# Side-chain swaps in a minibinder against a bacterial DUF3870 protein

The starting design is a helical minibinder of 84 residues, set against a bacterial DUF3870 domain-containing protein. All structures and outcomes here are computed predictions, not experimental measurements.

Target sequence: MDKTNILLFSGYARLPSGTVSSEVYTVMALVVLVDIETDTIVEVDSTLSTRLAERFVSRLIVGQKLEPDIGKLVGKINHAYQGSANKAIITALRIIADKYQSYKLKR

Starting binder: SSPEEAEELMDLYDRFGKDDIAVLLVLTKQAALIGDVDLMRFFLKKLAEVSKRLGFSKEQIINGLKFVDSPEIKKALEEYKKLN

This is the structural model for those sequences.
């Protein structure tokens, strides 16, 4: 893998922790490696609570092009992943897309 | 753990992880999964420092890692609870 073409972009979102305090949230992290020549996500990792959920969500995202409008990818996640972390994944992914777009505009 | 895997995680830390909570959470998880407890503790220490600077509570960080299936993470998080 050519490391000069692969950059890392990250996002996170907060999940309710399930405690009696409504102000305590869990941080869910999402990290992608992007091939900046093709705008393609080549690797995904996260801190989702189960390996099954992490692998399933990663498969939905790997291979996708990180376009300025990620509506198709968001739609894919909303359709395929009905887990409790659905909105957190989408929030983190929007942060990643914003960071990537900012990176590309400064090039 | 293999030296190559540990070296790869340190490269990601050096390039991307010094001020990034999400990267540090993932690196802590990955170091635990490859069984490199010293590296895991290094990343957790950095995570604690950055999270404090950025205003994340200990509870937020602990909750973000407590679901990682690793006895080593669970032990390190108990120690982290006791730090100032």
């Amino acid at each position: 893998m050519d490391k000069t073409n692969i950059l890392l972009f990250s996002g996170y979102a907060r999940l309710p922790s399930g405690t009696v305090s409504s102000e305590v949230y869990t941080v869910m992290a999402l990290v992608v490696l992007v091939d900046i020549e093709t705008d393609t996500i080549v690797e995904v990792d996260s801190t989702l609570s189960t390996r099954l959920a992490e692998r399933f969500v990663s498969r939905l995202i790997v291979g996708q092009k990180l376009e300025p409008d990620i509506g198709k990818l968001v739609g894919k996640i909303n359709h395929a992943y009905q887990g409790s972390a659905n909105k957190a994944i989408i929030t983190a992914l929007r942060i990643i897309a914003d960071k990537y777009q900012s990176y590309k505009l400064k090039r | 753990s293999s030296p190559e895997e540990a070296e790869e995680l340190m490269d990601l830390y050096d390039r991307f992880g010094k001020d990034d909570i999400a990267v540090l959470l993932v690196l802590t998880k990955q170091a635990a999964l490859i069984g490199d407890v010293d590296l895991m503790r290094f990343f957790l220490k950095k995570l604690a420092e950055v999270s404090k600077r950025l205003g994340f509570s200990k509870e937020q960080i602990i909750n973000g890692l407590k679901f990682v299936d690793s006895p080593e993470i669970k032990k390190a998080l108990e120690e982290y609870k006791k730090l100032n």

The binder lays its second helix across the target's strands. Along that helix, Ala22, Val23, Leu25 and Val26 cover a nonpolar patch made of target Leu8, Val27, Ala29 and Val31, while binder Lys29 and Gln30 make polar contacts with target Asp45. From the first helix, Leu12 and Phe16 reach target Leu8. Farther along the binder, Phe56, Gln60, Asn63 and Phe67 meet the target around Tyr12, Tyr25, Thr26 and Ser49, respectively.

1. With leucine 25 swapped to valine in the binder's second helix, predicted binding goes down. Leucine rests against target Val27 and Ala29, whereas valine meets Thr47 instead. The shorter side chain probably leaves the nonpolar patch less well covered, and a new salt bridge from binder Lys29 to target Glu54 does not make up the difference. Leucine stays.

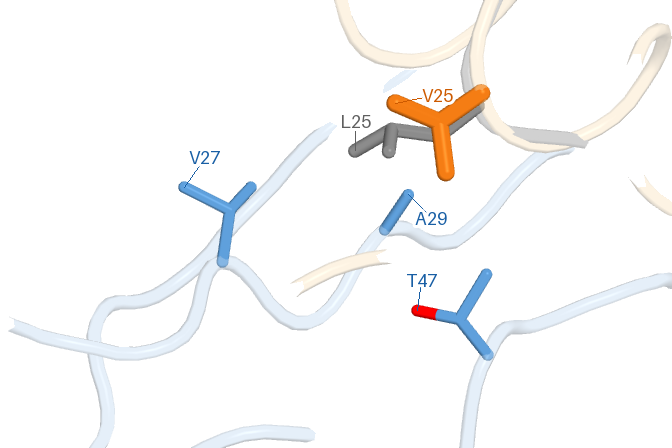
Leucine 25 to valine near target Val27, Ala29 and Thr47, with the old side chain in gray, the new one in orange and target residues in blue. In every panel, a dashed line is a polar contact in that particular model; the discussion ignores those that don't recur across predictions.

2. One would expect the alanine 22 to asparagine variant to bind far more weakly than the starting design. Alanine, also in the second helix, sits against target Ala29. Asparagine keeps that contact and reaches Tyr12, but binder Phe56 loses its hold on target Tyr12 and Val27. A larger, polar group may crowd this nonpolar spot, and the swap is dropped.

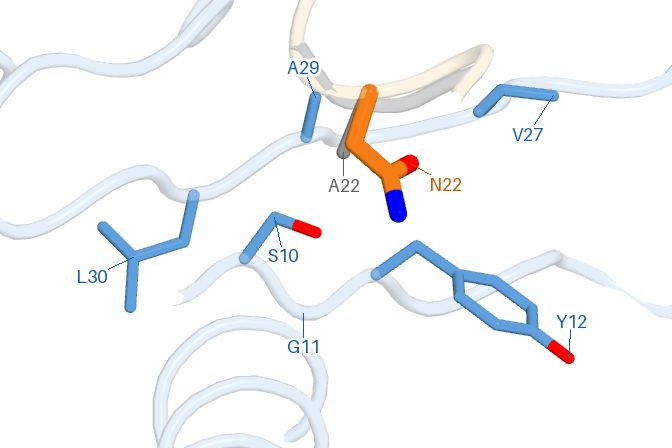
Alanine 22 to asparagine, with target residues including Tyr12, Val27 and Ala29.

3. The binder bearing aspartate 20 to serine is predicted to engage the target less tightly than the starting design does. Either residue can hydrogen bond from this loop to target Ser10, so the contacts do not readily explain the decline. The negative charge may matter, with target Lys99 nearby. Aspartate is retained.

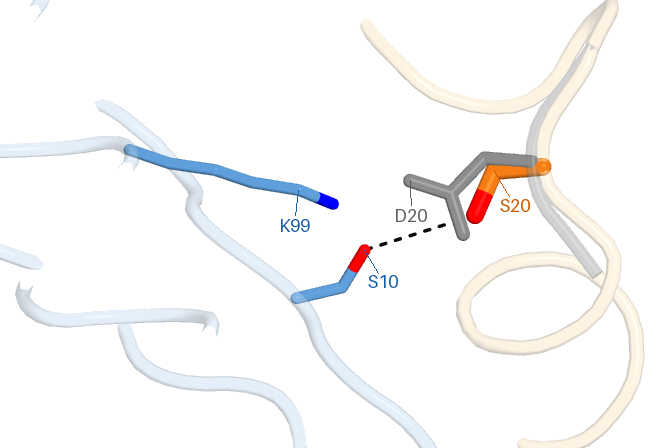
Aspartate 20 to serine, with target Ser10 and Lys99.

4. The next swap is glutamine 30 to methionine, in the second helix. The computed outcome for binding is a decline. Glutamine's amide hydrogen bonds to target Asp45, while methionine has no side-chain donor and only grazes it. An acidic partner seems to call for a polar neighbor, and glutamine stays.

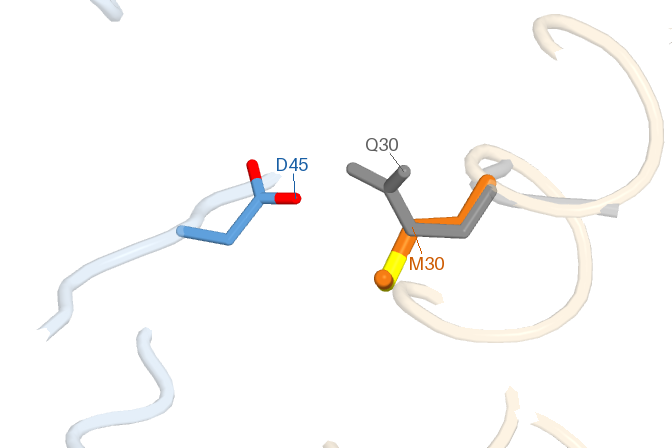
Glutamine 30 to methionine beside target Asp45.

5. In the modelled complex, a variant combining glutamate 5 to lysine with valine 23 to threonine binds more favorably than the starting design. Position 5, in the first helix, has no lasting contact with the target either way. Threonine is shaped much like valine and leans on target Leu8 just as valine did. Elsewhere, binder Arg15 gains a hydrogen bond to the backbone of target Ile6. Neither swap can be credited alone, and both go into the best design so far.

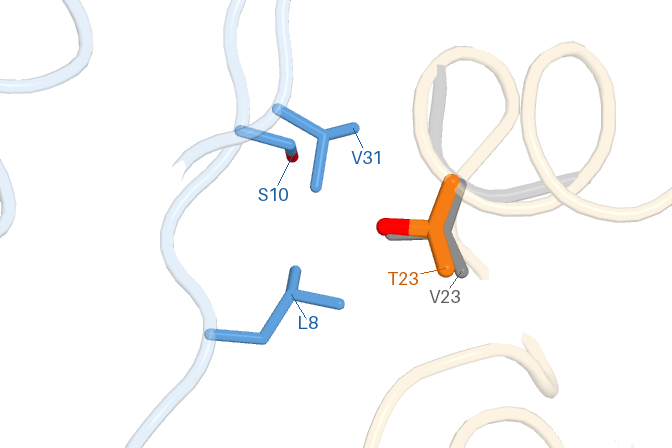
Valine 23 to threonine, with target Leu8, Ser10 and Val31.

6. When lysine 18 is changed to isoleucine, predicted binding stays about where it was. Neither side chain settles against the target from this loop position, which may be why trading a charge for a nonpolar group matters so little. The swap is not kept.

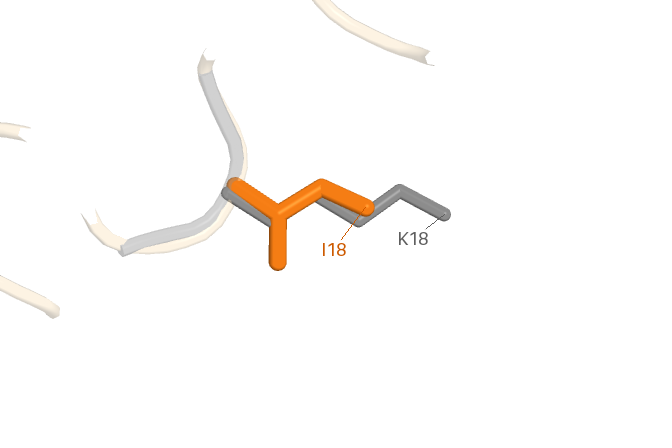
Lysine 18 to isoleucine, with no target residue close enough to draw.

7. The leucine 12 to tyrosine variant would be expected to bind about as tightly as the best design so far. By now this first-helix leucine only brushes target Leu8 and Leu33, and the larger ring makes fuller contact with both. Binder Asp20 also gains a salt bridge to target Lys99, but binder Arg15 loses its hydrogen bond to target Ile6. The gains and the loss may cancel, and leucine remains.

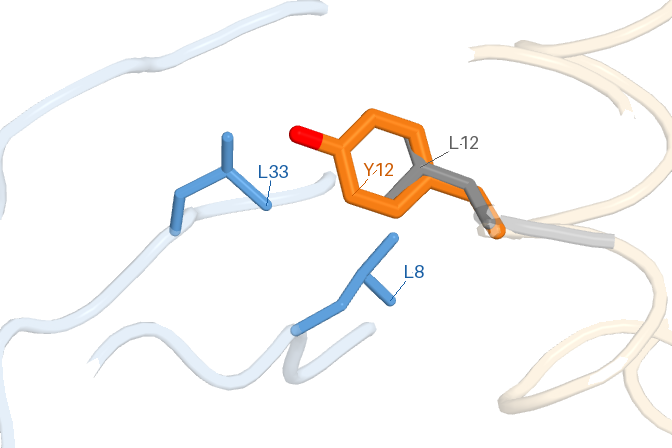
Leucine 12 to tyrosine beside target Leu8 and Leu33.

8. Carrying both leucine 12 to glutamate and phenylalanine 16 to leucine, the binder is predicted to hold the target far less tightly than the best design so far. Before the swaps, Phe16 lies against target Leu7 and Leu8, and Leu12 skims Leu8 and Leu33. Afterward the binder cannot be placed reliably, so its new contacts are unknown. Adding a charge beside these leucines could hurt, as could removing the ring. Neither swap is kept.

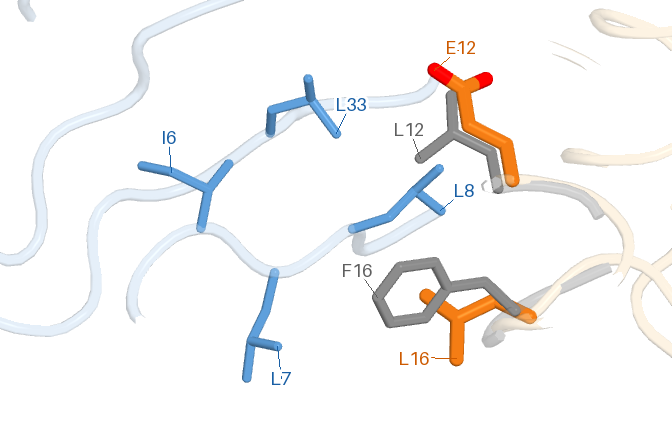
Leucine 12 to glutamate and phenylalanine 16 to leucine, with target Ile6, Leu7, Leu8 and Leu33.

9. Back in the second helix, threonine 23 is changed to tyrosine. The result is a steep decline in predicted binding. Threonine fits against target Leu8, but with tyrosine no trustworthy arrangement of the complex emerges. A plausible reading is that a site suited to valine or threonine has no room for a large ring. Threonine stays.

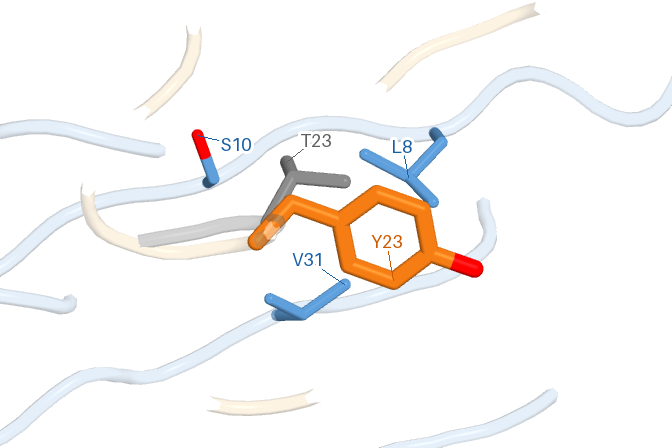
Threonine 23 to tyrosine, with target Leu8, Ser10 and Val31.

10. Modelled with the target, the phenylalanine 16 to isoleucine variant binds far less favorably than the best design so far. The ring spans target Leu7 and Leu8, while isoleucine reaches only Leu8. Binder Thr23 also comes away from Leu8, and binder Arg15 loses its bond to the backbone of target Ile6. This suggests that the broad ring helps seat its neighbors too, and phenylalanine is retained.

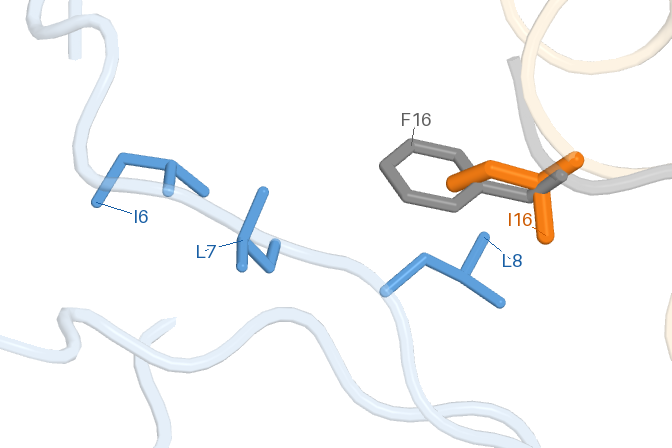
Phenylalanine 16 to isoleucine beside target Ile6, Leu7 and Leu8.

11. With lysine 29 swapped to phenylalanine in the second helix, predicted binding falls sharply. Lysine forms salt bridges with target Asp45 and Glu54 and a hydrogen bond to the backbone of Ser46. Phenylalanine can make none of these and rests on Thr47, while binder Gln30 loses its bond to target Asp45. New contacts from binder Arg15 and Val26 do not compensate. This acidic site appears to need the positive charge, so lysine stays.

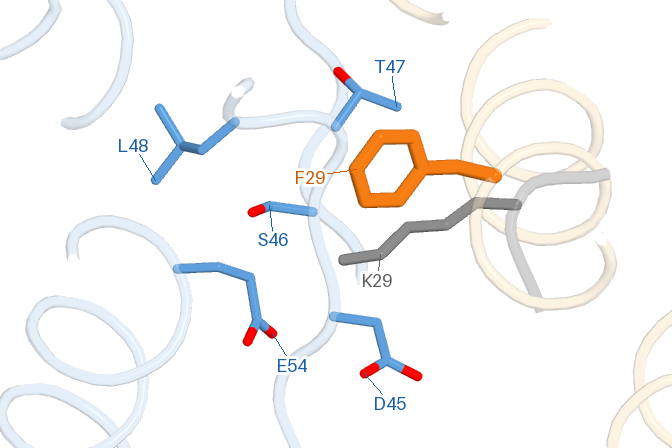
Lysine 29 to phenylalanine, with target residues including Asp45, Ser46, Thr47 and Glu54.

12. One would expect the lysine 66 to phenylalanine variant to bind roughly as tightly as the best design so far. This loop lysine has no consistent partner on the target, and the ring only skims Ser49, probably burying too little surface to help. The swap is left behind.

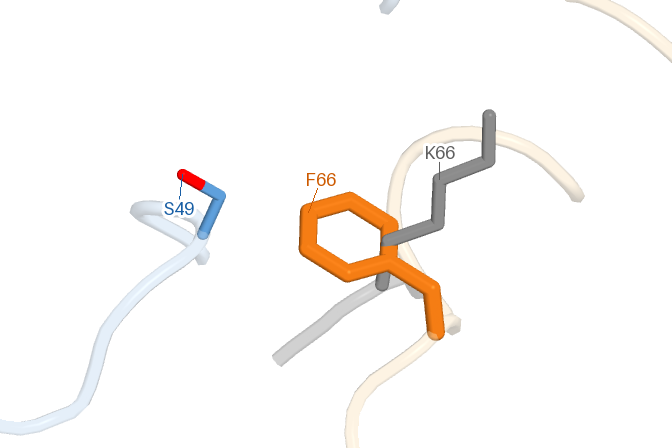
Lysine 66 to phenylalanine near target Ser49.

13. The binder bearing isoleucine 21 to leucine is predicted to engage the target more tightly than the best design so far. Isoleucine, early in the second helix, makes no stable contact, but leucine settles against target Tyr12, and neighboring binder Ala22 now does too. The two side chains are the same size, so moving the branch point outward likely gives a better fit to the ring. Leu21 is carried forward.

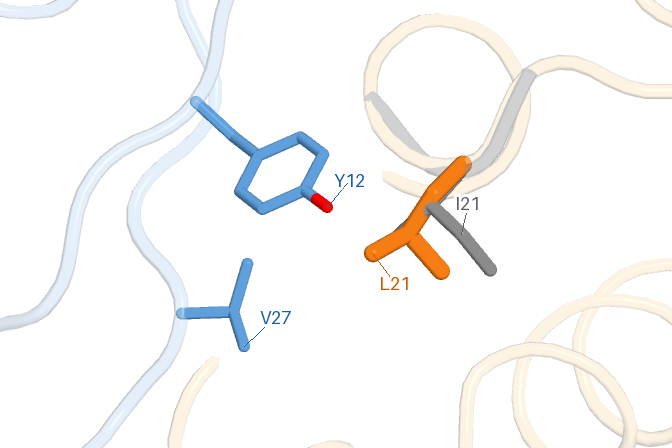
Isoleucine 21 to leucine, with target Tyr12 and Val27.

14. In the fourth helix, glycine 64 is changed to leucine. The computed outcome is a large decline in binding. Glycine lies lightly against target Thr26, Val27 and Thr47, and leucine merely brushes the latter two. Meanwhile binder Leu25 loses target Val27, and binder Asn63 loses target Thr26. The added bulk seems to wedge the surfaces apart, and glycine remains.

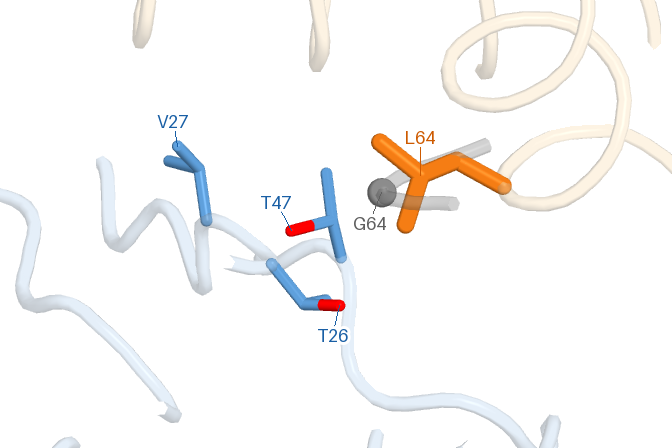
Glycine 64 to leucine among target Thr26, Val27 and Thr47.

15. In the modelled complex, the variant pairing leucine 12 to methionine with threonine 23 to serine binds less favorably than the best design so far. Methionine keeps a faint contact with target Leu8 but not Leu33. Serine, lacking threonine's methyl group, trades firm contact with target Leu8 for glancing ones with Leu8, Ser10 and Val31. Binder Arg15 also loses its bond to target Ile6. Thinner coverage of Leu8 may be the cause, but the swaps' effects cannot be separated, and both are dropped.

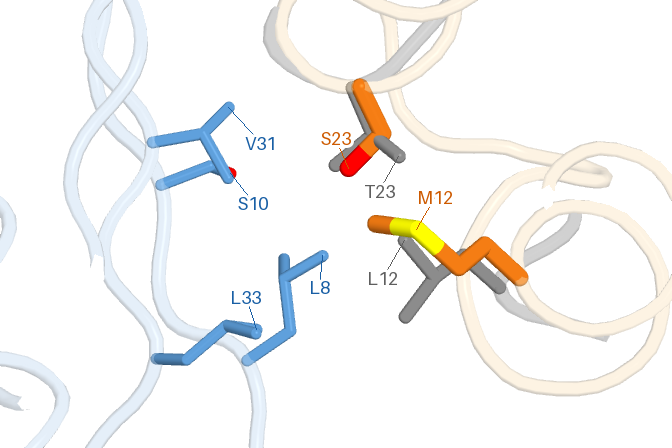
Leucine 12 to methionine and threonine 23 to serine, with target Leu8, Ser10, Val31 and Leu33.

16. When phenylalanine 67 is swapped to histidine, predicted binding goes up. From its binder loop, phenylalanine at this stage rests on target Thr47. Histidine lies along the target loop from Thr47 to Thr50 and against Glu54, hydrogen bonding to Glu54 and the backbone of Leu48. Binder Lys29 and Leu33 also gain packing against target Glu54 and Arg51, respectively. A ring with polar nitrogens seems better matched to this polar stretch, and histidine is kept.

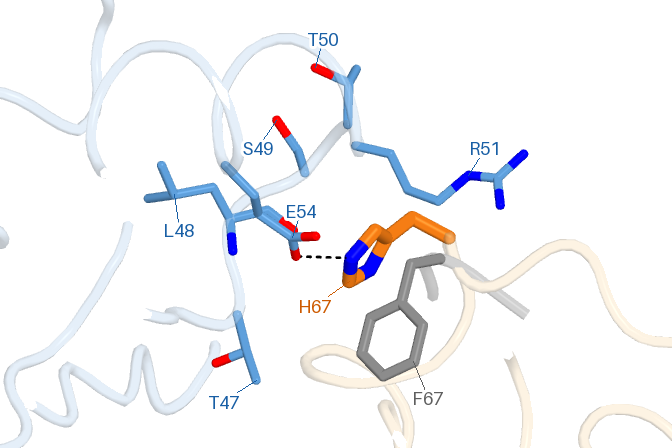
Phenylalanine 67 to histidine, with target Thr47, Leu48, Ser49, Thr50, Arg51 and Glu54.

The best design overall combines glutamate 5 to lysine, isoleucine 21 to leucine, valine 23 to threonine and phenylalanine 67 to histidine. It is predicted to bind far better than the starting design, and its interface is modelled with confidence.

Final binder: SSPEKAEELMDLYDRFGKDDLATLLVLTKQAALIGDVDLMRFFLKKLAEVSKRLGFSKEQIINGLKHVDSPEIKKALEEYKKLN

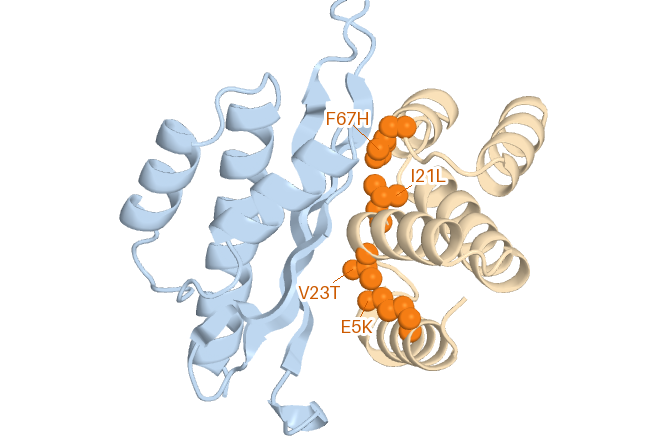
The whole final complex, with the target in pale blue, the binder in pale orange and the side chains that differ from the start as orange spheres.

So what does this target want? Over its nonpolar strands, the predictions favor closely fitted binder side chains: the ring of Phe16 on target Leu7 and Leu8, Leu21 on target Tyr12, and Leu25 across target Val27 and Ala29. Where space looks tight, they favor small residues, namely Ala22, Gly64 and a compact, branched side chain at position 23, although threonine's advantage there appears only together with Lys5.

At the polar sites, the predictions favor matching charges and hydrogen bonds: an acidic Asp20 by target Ser10, a positive Lys29 between target Asp45 and Glu54, the amide of Gln30 at target Asp45, and the polar ring of His67 along the target loop around Leu48. They argue against adding bulk at binder positions 22, 23 or 64, shrinking 16 or 25, removing the charge at 20, or making 29 or 30 nonpolar. Tyrosine at 12 and nonpolar side chains at the outlying positions 18 and 66 bring no clear predicted gain.